# Substitutions in a nanobody designed against dihydroorotate dehydrogenase B

The target is the FAD-binding FR-type domain of the electron transfer subunit of Bacillus anthracis dihydroorotate dehydrogenase B.

Target sequence: MQKQNMIVVNQKEIAKNIYELVLQGTLVQQMNEPGQFVHIKVAEGIAPLLRRPISICNVDQEKNEFTMLYRAEGQGTKTLATRKQGEMVDVLGPLGHGFPV

Starting nanobody, numbered sequentially along the chain: QVQLVETGGGLVQPGGSLRLSCTASGFTFSSYRMNWVRQAPGKGLEWLSGISSSGGSTYYADSVKGRFTISRDNAKNTLYLQMNSLQPDDTAVYFCAREDDIDGDGFFQYWGQGTQVTVSS

Structure prediction before any mutation:
Amino acid sequence: MQKQNMIVVNQKEIAKNIYELVLQGTLVQQMNEPGQFVHIKVAEGIAPLLRRPISICNVDQEKNEFTMLYRAEGQGTKTLATRKQGEMVDVLGPLGHGFPV
Amino acid sequence: QVQLVETGGGLVQPGGSLRLSCTASGFTFSSYRMNWVRQAPGKGLEWLSGISSSGGSTYYADSVKGRFTISRDNAKNTLYLQMNSLQPDDTAVYFCAREDDIDGDGFFQYWGQGTQVTVSS
């Protein structure tokens, strides 16, 4: 588990208030199981309460990219939804284990 | 432990119908919004539909609006997706997901293993 500023490859509103966010960075090499999650910093500052757990939905280790989905109804995720291609997002993880069997 | 189990997938012909179920355990089902998400072969995830904790509000992606109906039975801890007028482009693994909320920030932390739906003539 580590912290990395990851680059926004793409972010798109795929349904009302539902966003698909694609991030790039070497942290993706540690994302080995579906169902893992990350803590995303959603507001400026250093407090741990500024982070939200969001599931890792898709991983492409060859491109160092992963995809996540979230609903932007709260102030933190509304701020996250304003990030554009080339901007940086503070990511902590990966956390958790894969889907239950 | 939180567990979600999807069932009801299978092979159908174009124009056909299927009803998916998602049985929940290990948490208070009636306290959480629930969602359906699918993944077609070689594609990313596509959010399809969501439902409020009480079942009073439902939401749909444009691609499925009018064809799919989300519902829940909180007494049976079960989420449903009725899928009508299925087409080959609906072929995918279908997942149910629990939506957790912190101060209005919604996130999908728990997912089922998925159920395969194949639409082929």

All structures and changes in binding described here are computed predictions, unconfirmed by measurement.

## 1. Position 107

Does glutamate in place of Phe107, in the binder's CDR3 loop, make it stickier to the target?

No, it is predicted to be less sticky. Phe107 rests against target Pro53 and Ile54, while the candidate has no reliable bound pose. A carboxylate probably suits this nonpolar patch poorly, and phenylalanine stays.

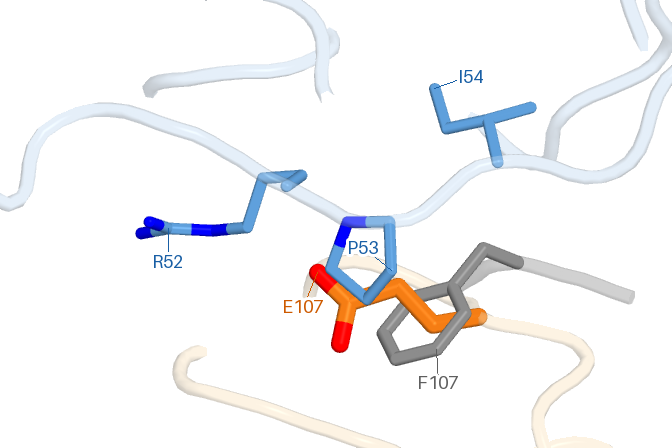
Glutamate (orange) in place of binder Phe107 (gray), with target Arg52, Pro53 and Ile54 (blue). The close-ups each come from a single predicted structure, whose polar contacts are dashed; the discussion ignores those that don't recur across predictions.

## 2. Position 103

What does tryptophan in place of binder Asp103 do to binding?

It strengthens predicted binding, and this candidate becomes the parent sequence. Aspartate grazes target Arg52, Gly74 and Gln75, and tryptophan grazes only Gly74.

Elsewhere, binder Leu45 gains a backbone hydrogen bond to target Glu20, and binder Phe107 trades target Pro53 for Arg52. However, binder Glu99 nears the like-charged target Glu73, and binder Asp105 and Phe108 lose contacts with target Gly74 and Ser55, respectively. These mixed shifts do not clearly explain the gain.

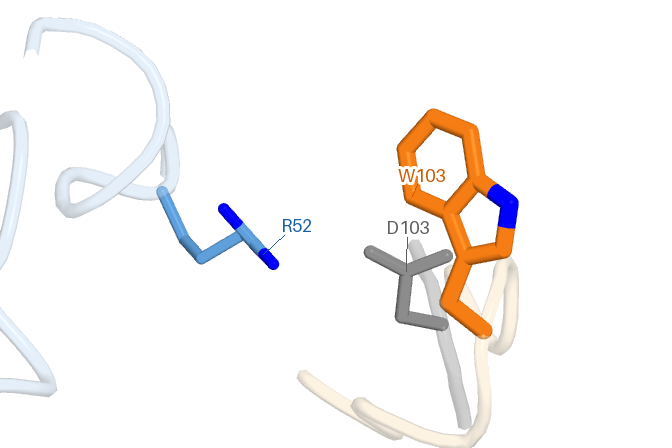
Tryptophan in place of binder Asp103, with target Arg52.

## 3. Positions 105, 106 and 107

Can you tell whether the binder's affinity improves with leucine in place of Asp105, glutamate in place of Gly106 and lysine in place of Phe107?

Predicted affinity drops sharply, so the parent sequence stands. No dependable pose remains. In the parent sequence, Asp105 forms a salt bridge with target Arg52, Gly106 pairs backbones with target Arg71, and Phe107 nestles among target residues including Val42, Ile54, Met68 and Tyr70. Losing the bridge or burying a charge could each be costly.

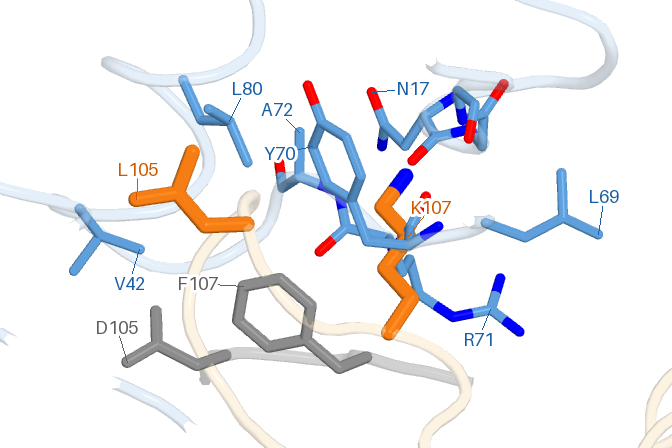
Lysine in place of binder Phe107 and leucine in place of Asp105, laid onto the earlier pose, with target residues including Val42, Tyr70 and Leu80.

## 4. Positions 33 and 99

Would a candidate with phenylalanine in place of Arg33 and tryptophan in place of Glu99 improve on the parent sequence?

No, it is a large predicted setback and is dropped. Binder Arg33, in CDR1, forms a salt bridge with target Glu73 despite lying near the positive Arg71, which pairs with binder Glu99. Aromatic rings can make neither bridge, which may be why the candidate finds no convincing fit.

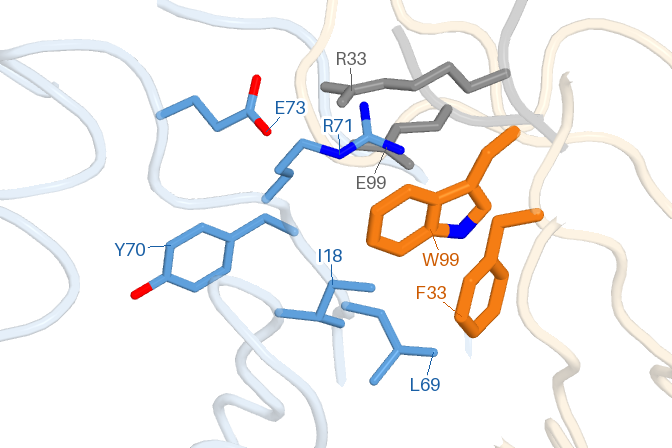
Phenylalanine in place of binder Arg33 and tryptophan in place of Glu99, with target residues including Arg71 and Glu73.

## 5. Position 108

True or false: valine in place of binder Phe108 strengthens binding.

False; modelled binding gets much weaker, and phenylalanine stays. Phe108 lies against target Ile18 and Leu69 and shares a backbone hydrogen bond with the latter. With valine the pose is uncertain: although hydrophobic, it is probably too short to cover this surface.

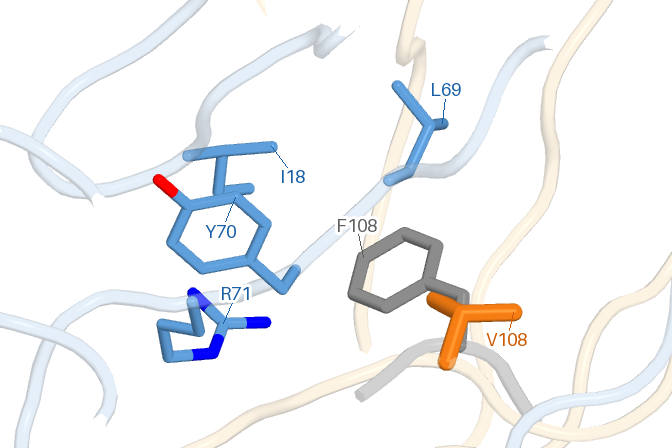
Valine in place of binder Phe108, laid onto the earlier pose, with target Ile18, Leu69, Tyr70 and Arg71.

## 6. Position 106

What does tyrosine in place of Gly106 do to the binder's affinity?

It raises predicted affinity and is carried forward. Both residues make the same backbone hydrogen bond with target Arg71. Binder Ile102 gains contacts with target Arg52 and Pro53, and binder Asp105 regains target Gly74. Meanwhile, binder Glu99 loses its packing against target Arg71, and binder Gln109 a backbone bond to target Ser55. Replacing flexible glycine may steady the loop, as the ring itself shows no new contact.

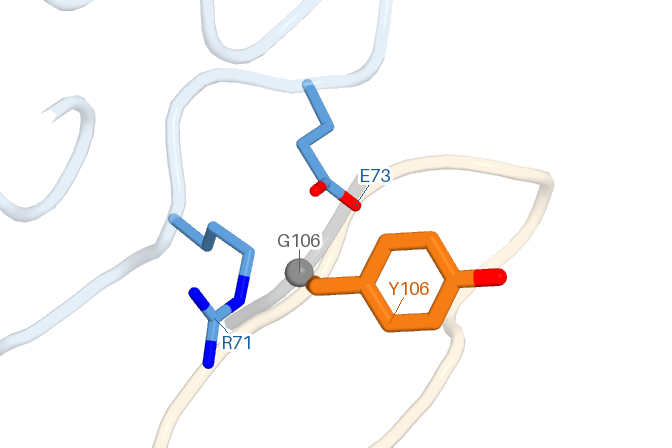
Tyrosine in place of binder Gly106, with target Arg71 and Glu73.

## 7. Position 109

Does asparagine in place of Gln109 make the binder stickier?

No, it is predicted to be about equally sticky, so the parent sequence is kept. Both amides hydrogen-bond to the backbone of target Pro53 and Ser55, while packing moves from target Ile54 to Ser55. The shorter amide apparently does the same job.

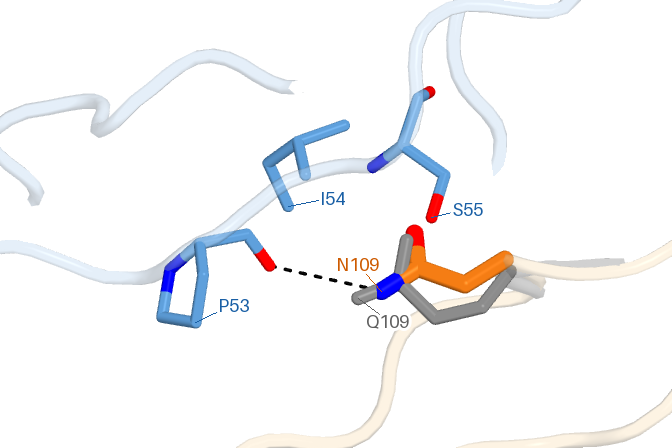
Asparagine in place of binder Gln109, with target Pro53, Ile54 and Ser55.

## 8. Positions 103 and 109

Would leucine in place of Trp103, together with asparagine in place of Gln109, improve the parent sequence?

Yes, it is a predicted improvement, and both are carried forward. Trp103 leans on target Leu49 in the parent sequence, whereas leucine meets target Arg52. Binder Asn109 keeps the amide's bonds and adds packing and a backbone bond with target Ser55. Since asparagine alone is neutral, leucine probably supplies the gain, alone or in concert with it, perhaps by covering arginine's nonpolar stem.

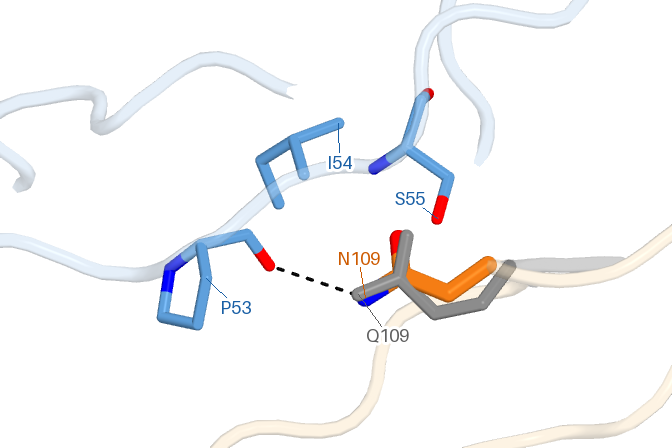
Asparagine in place of binder Gln109, with target Pro53, Ile54 and Ser55.

## 9. Position 107

True or false: tyrosine in place of binder Phe107 strengthens binding.

False; computed binding gets far weaker, and phenylalanine stays. The ring still touches target Arg52, Ile54, Tyr70 and Thr77 but loses Met68, and binder Asp105 no longer packs against target Arg52. The largely nonpolar pocket probably lacks room or a hydrogen-bond partner for the added hydroxyl.

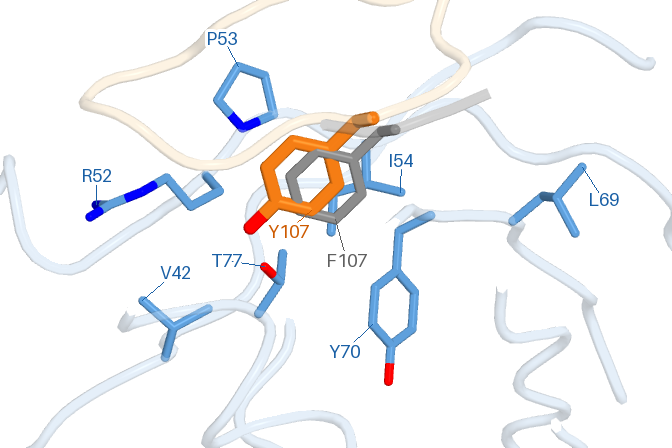
Tyrosine in place of binder Phe107, with target residues including Arg52, Ile54, Tyr70 and Thr77.

## 10. Position 108

What does glycine in place of Phe108 do to the binder's affinity?

It lowers predicted affinity greatly and is discarded. Phe108 now covers target Ile18, Leu69 and Tyr70 and pairs backbones with Leu69, while the candidate has no settled pose. Glycine removes the side chain and may loosen the backbone. As with valine, lost hydrophobic bulk is the likely cause.

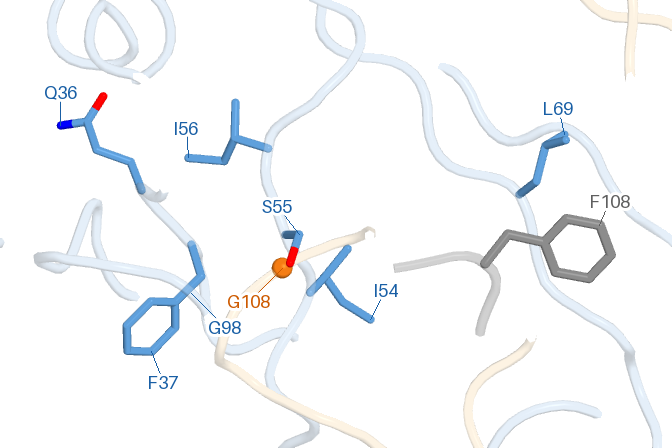
Glycine in place of binder Phe108, laid onto the earlier pose, with target residues including Ile54, Ser55 and Leu69.

## 11. Positions 106 and 110

Is the binder stickier with leucine in place of Tyr106 and serine in place of Tyr110?

No, it is predicted to be far less sticky, and neither is kept. Tyr106 pairs backbones with target Arg71 and touches target Glu73, while Tyr110 meets target Phe99. The candidate docks differently: leucine lies against target Leu69, Tyr70 and Arg71 without that backbone bond, and serine makes no lasting contact. Either substitution could be responsible.

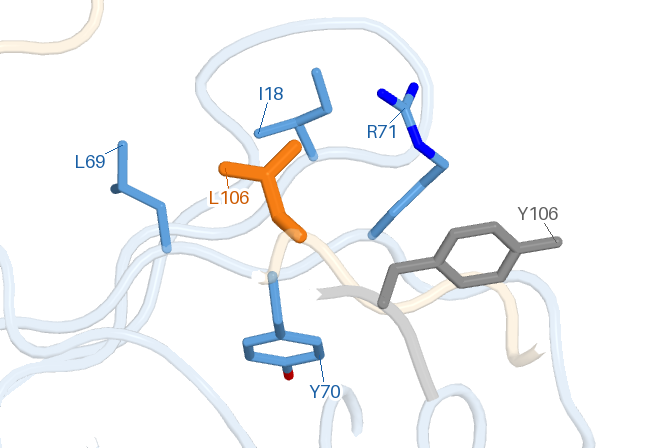
Leucine in place of binder Tyr106, the old binder laid onto the new pose, with target Ile18, Leu69, Tyr70 and Arg71.

## 12. Position 109

What does leucine in place of binder Asn109 do to binding?

It weakens predicted binding, so asparagine stays. Leucine keeps the packing against target Ile54 and Ser55 and its own backbone bond, but its side chain cannot hydrogen-bond to the backbone of target Pro53 and Ser55. Binder Phe108 also loses target Tyr70. These losses seem to outweigh a new hydrogen bond between binder Gln39 and target Asn58.

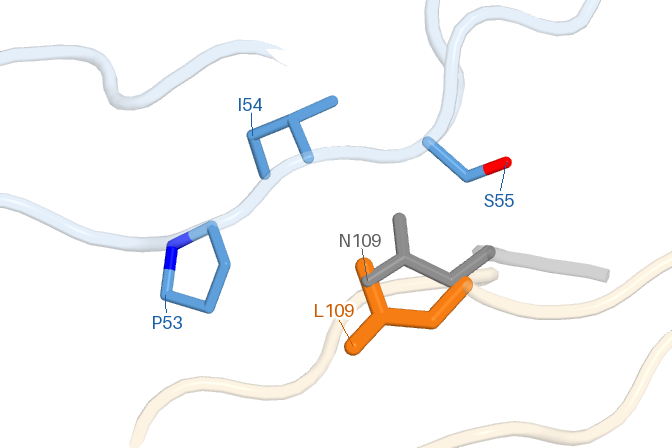
Leucine in place of binder Asn109, with target Pro53, Ile54 and Ser55.

## 13. Positions 35, 56 and 102

Can you tell whether the binder's affinity improves with glutamine in place of Asn35, serine in place of Gly56 and leucine in place of Ile102?

Predicted affinity improves, and all three join the parent sequence. Asn35 hydrogen-bonds to target Arg71, which glutamine only brushes. Position 56, in CDR2, has no stable contact either way, and Leu102 retains isoleucine's contacts with target Arg52 and Pro53.

Binder Phe107 gains target Leu80, while binder Phe108 loses target Tyr70. Target Glu73 loses both its bridge to binder Arg33 and its unfavorable closeness to binder Glu99. The contacts offer no clear explanation, and no single substitution can take the credit.

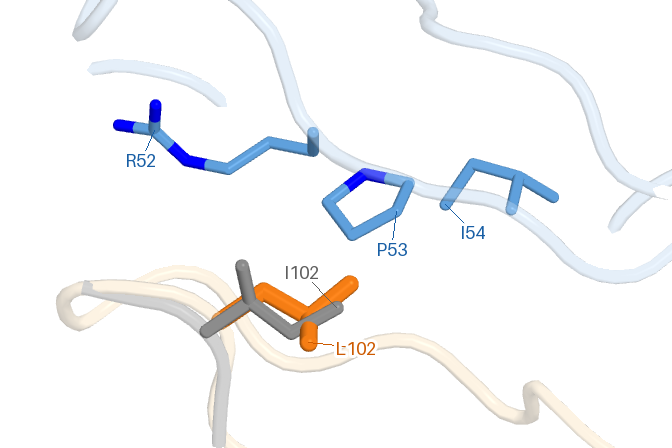
Leucine in place of binder Ile102, with target Arg52, Pro53 and Ile54.

## 14. Positions 33, 103 and 104

Would aspartate in place of Arg33, tyrosine in place of Leu103 and tyrosine in place of Gly104 improve the parent sequence?

No, this is a large predicted setback, and none is kept. In the parent sequence, Arg33 sits near target Arg71, Leu103 rests on target Arg52, and Gly104 skims target Gly74. Aspartate should relieve the charge repulsion, yet no trustworthy pose emerges. Two adjacent rings might crowd the loop, though the effects cannot be separated.

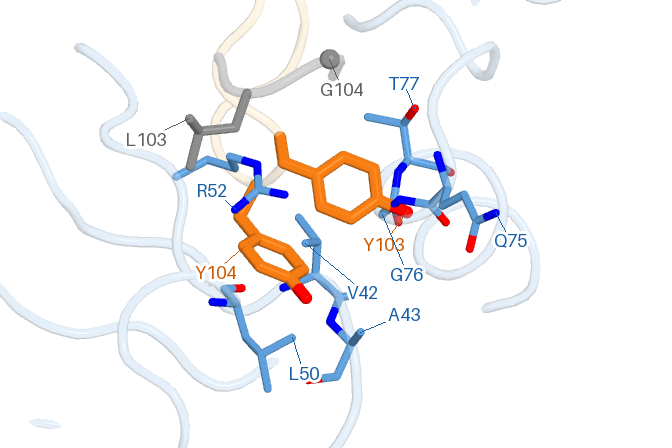
Tyrosines in place of binder Leu103 and Gly104, laid onto the earlier pose, with target residues including Arg52, Gln75 and Gly76.

## 15. Positions 99, 104 and 109

True or false: the binder holds more tightly with tryptophan in place of Glu99, aspartate in place of Gly104 and leucine in place of Asn109.

False; predicted binding gets much weaker, and the parent sequence stands. The candidate cannot be placed reliably. It gives up the carboxylate that pairs with target Arg71, the glycine beside target Gly74, and the amide that bonds to target Pro53 and Ser55. Leucine alone is unfavorable in candidate 12, so it probably contributes.

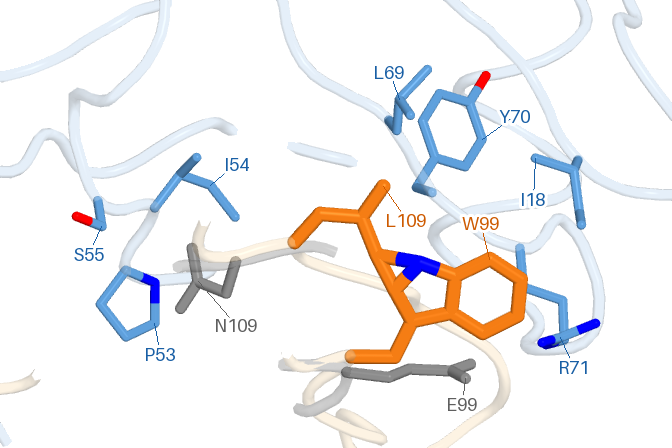
Tryptophan in place of binder Glu99 and leucine in place of Asn109, laid onto the earlier pose, with target residues including Pro53, Ser55 and Arg71.

## 16. Positions 35, 104 and 110

What do glutamate in place of Gln35, threonine in place of Gly104 and methionine in place of Tyr110 do to the binder's affinity?

They lower predicted affinity steeply and are dropped. Gln35 and Gly104 only graze target Arg71 and Gly74, respectively, and Tyr110 now rests on target Ser55. These modest contacts hardly explain why the candidate lacks a well-defined pose. The loop may need glycine's backbone freedom at 104, but that position never changes alone.

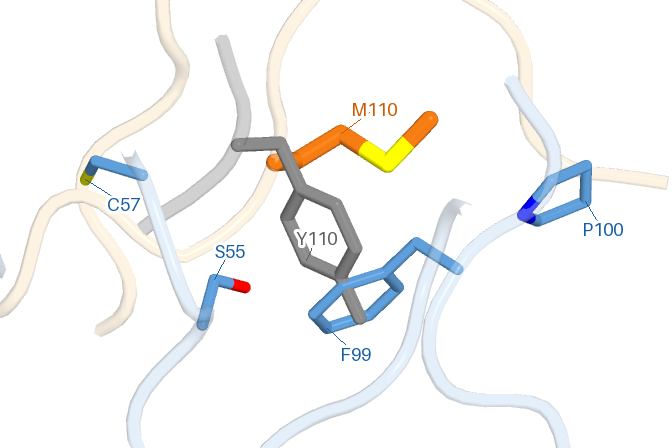
Methionine in place of binder Tyr110, with target Ser55, Cys57, Phe99 and Pro100.

## What the target wants from a binder

Candidate 13 is the best overall, with far better predicted binding than the starting nanobody. It carries Gln35, Ser56, Leu102, Leu103, Tyr106 and Asn109.

Final sequence: QVQLVETGGGLVQPGGSLRLSCTASGFTFSSYRMQWVRQAPGKGLEWLSGISSSGSSTYYADSVKGRFTISRDNAKNTLYLQMNSLQPDDTAVYFCAREDDLLGDYFFNYWGQGTQVTVSS

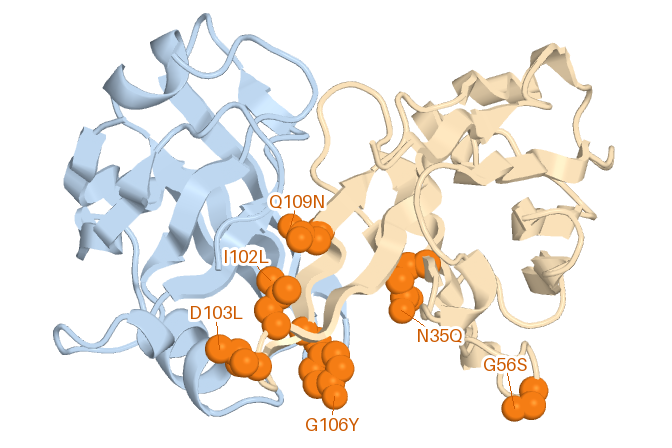
The whole final complex, target pale blue and binder pale orange, with side chains that differ from the start as orange spheres.

The predictions favor a CDR3 anchored by two phenylalanines: Phe107 in the pocket around target Ile54, Met68 and Tyr70, and Phe108 over target Ile18 and Leu69. They also favor leucine at binder position 103 against target Arg52, tyrosine over glycine at 106, and an amide at 109 to bond with the target's backbone.

Binder Glu99 and Asp105 supply acidic partners for target Arg71 and Arg52, although neither is tested alone. The binder's unvaried framework residues Leu45, Trp47 and Trp111 add hydrophobic packing.

Within the binder, the predictions argue against a charge or hydroxyl at 107, a small residue at 108 and leucine at 109. Less certainly, because the evidence comes from combined substitutions, they discourage replacing Arg33, Gly104, Tyr110 or either acidic partner.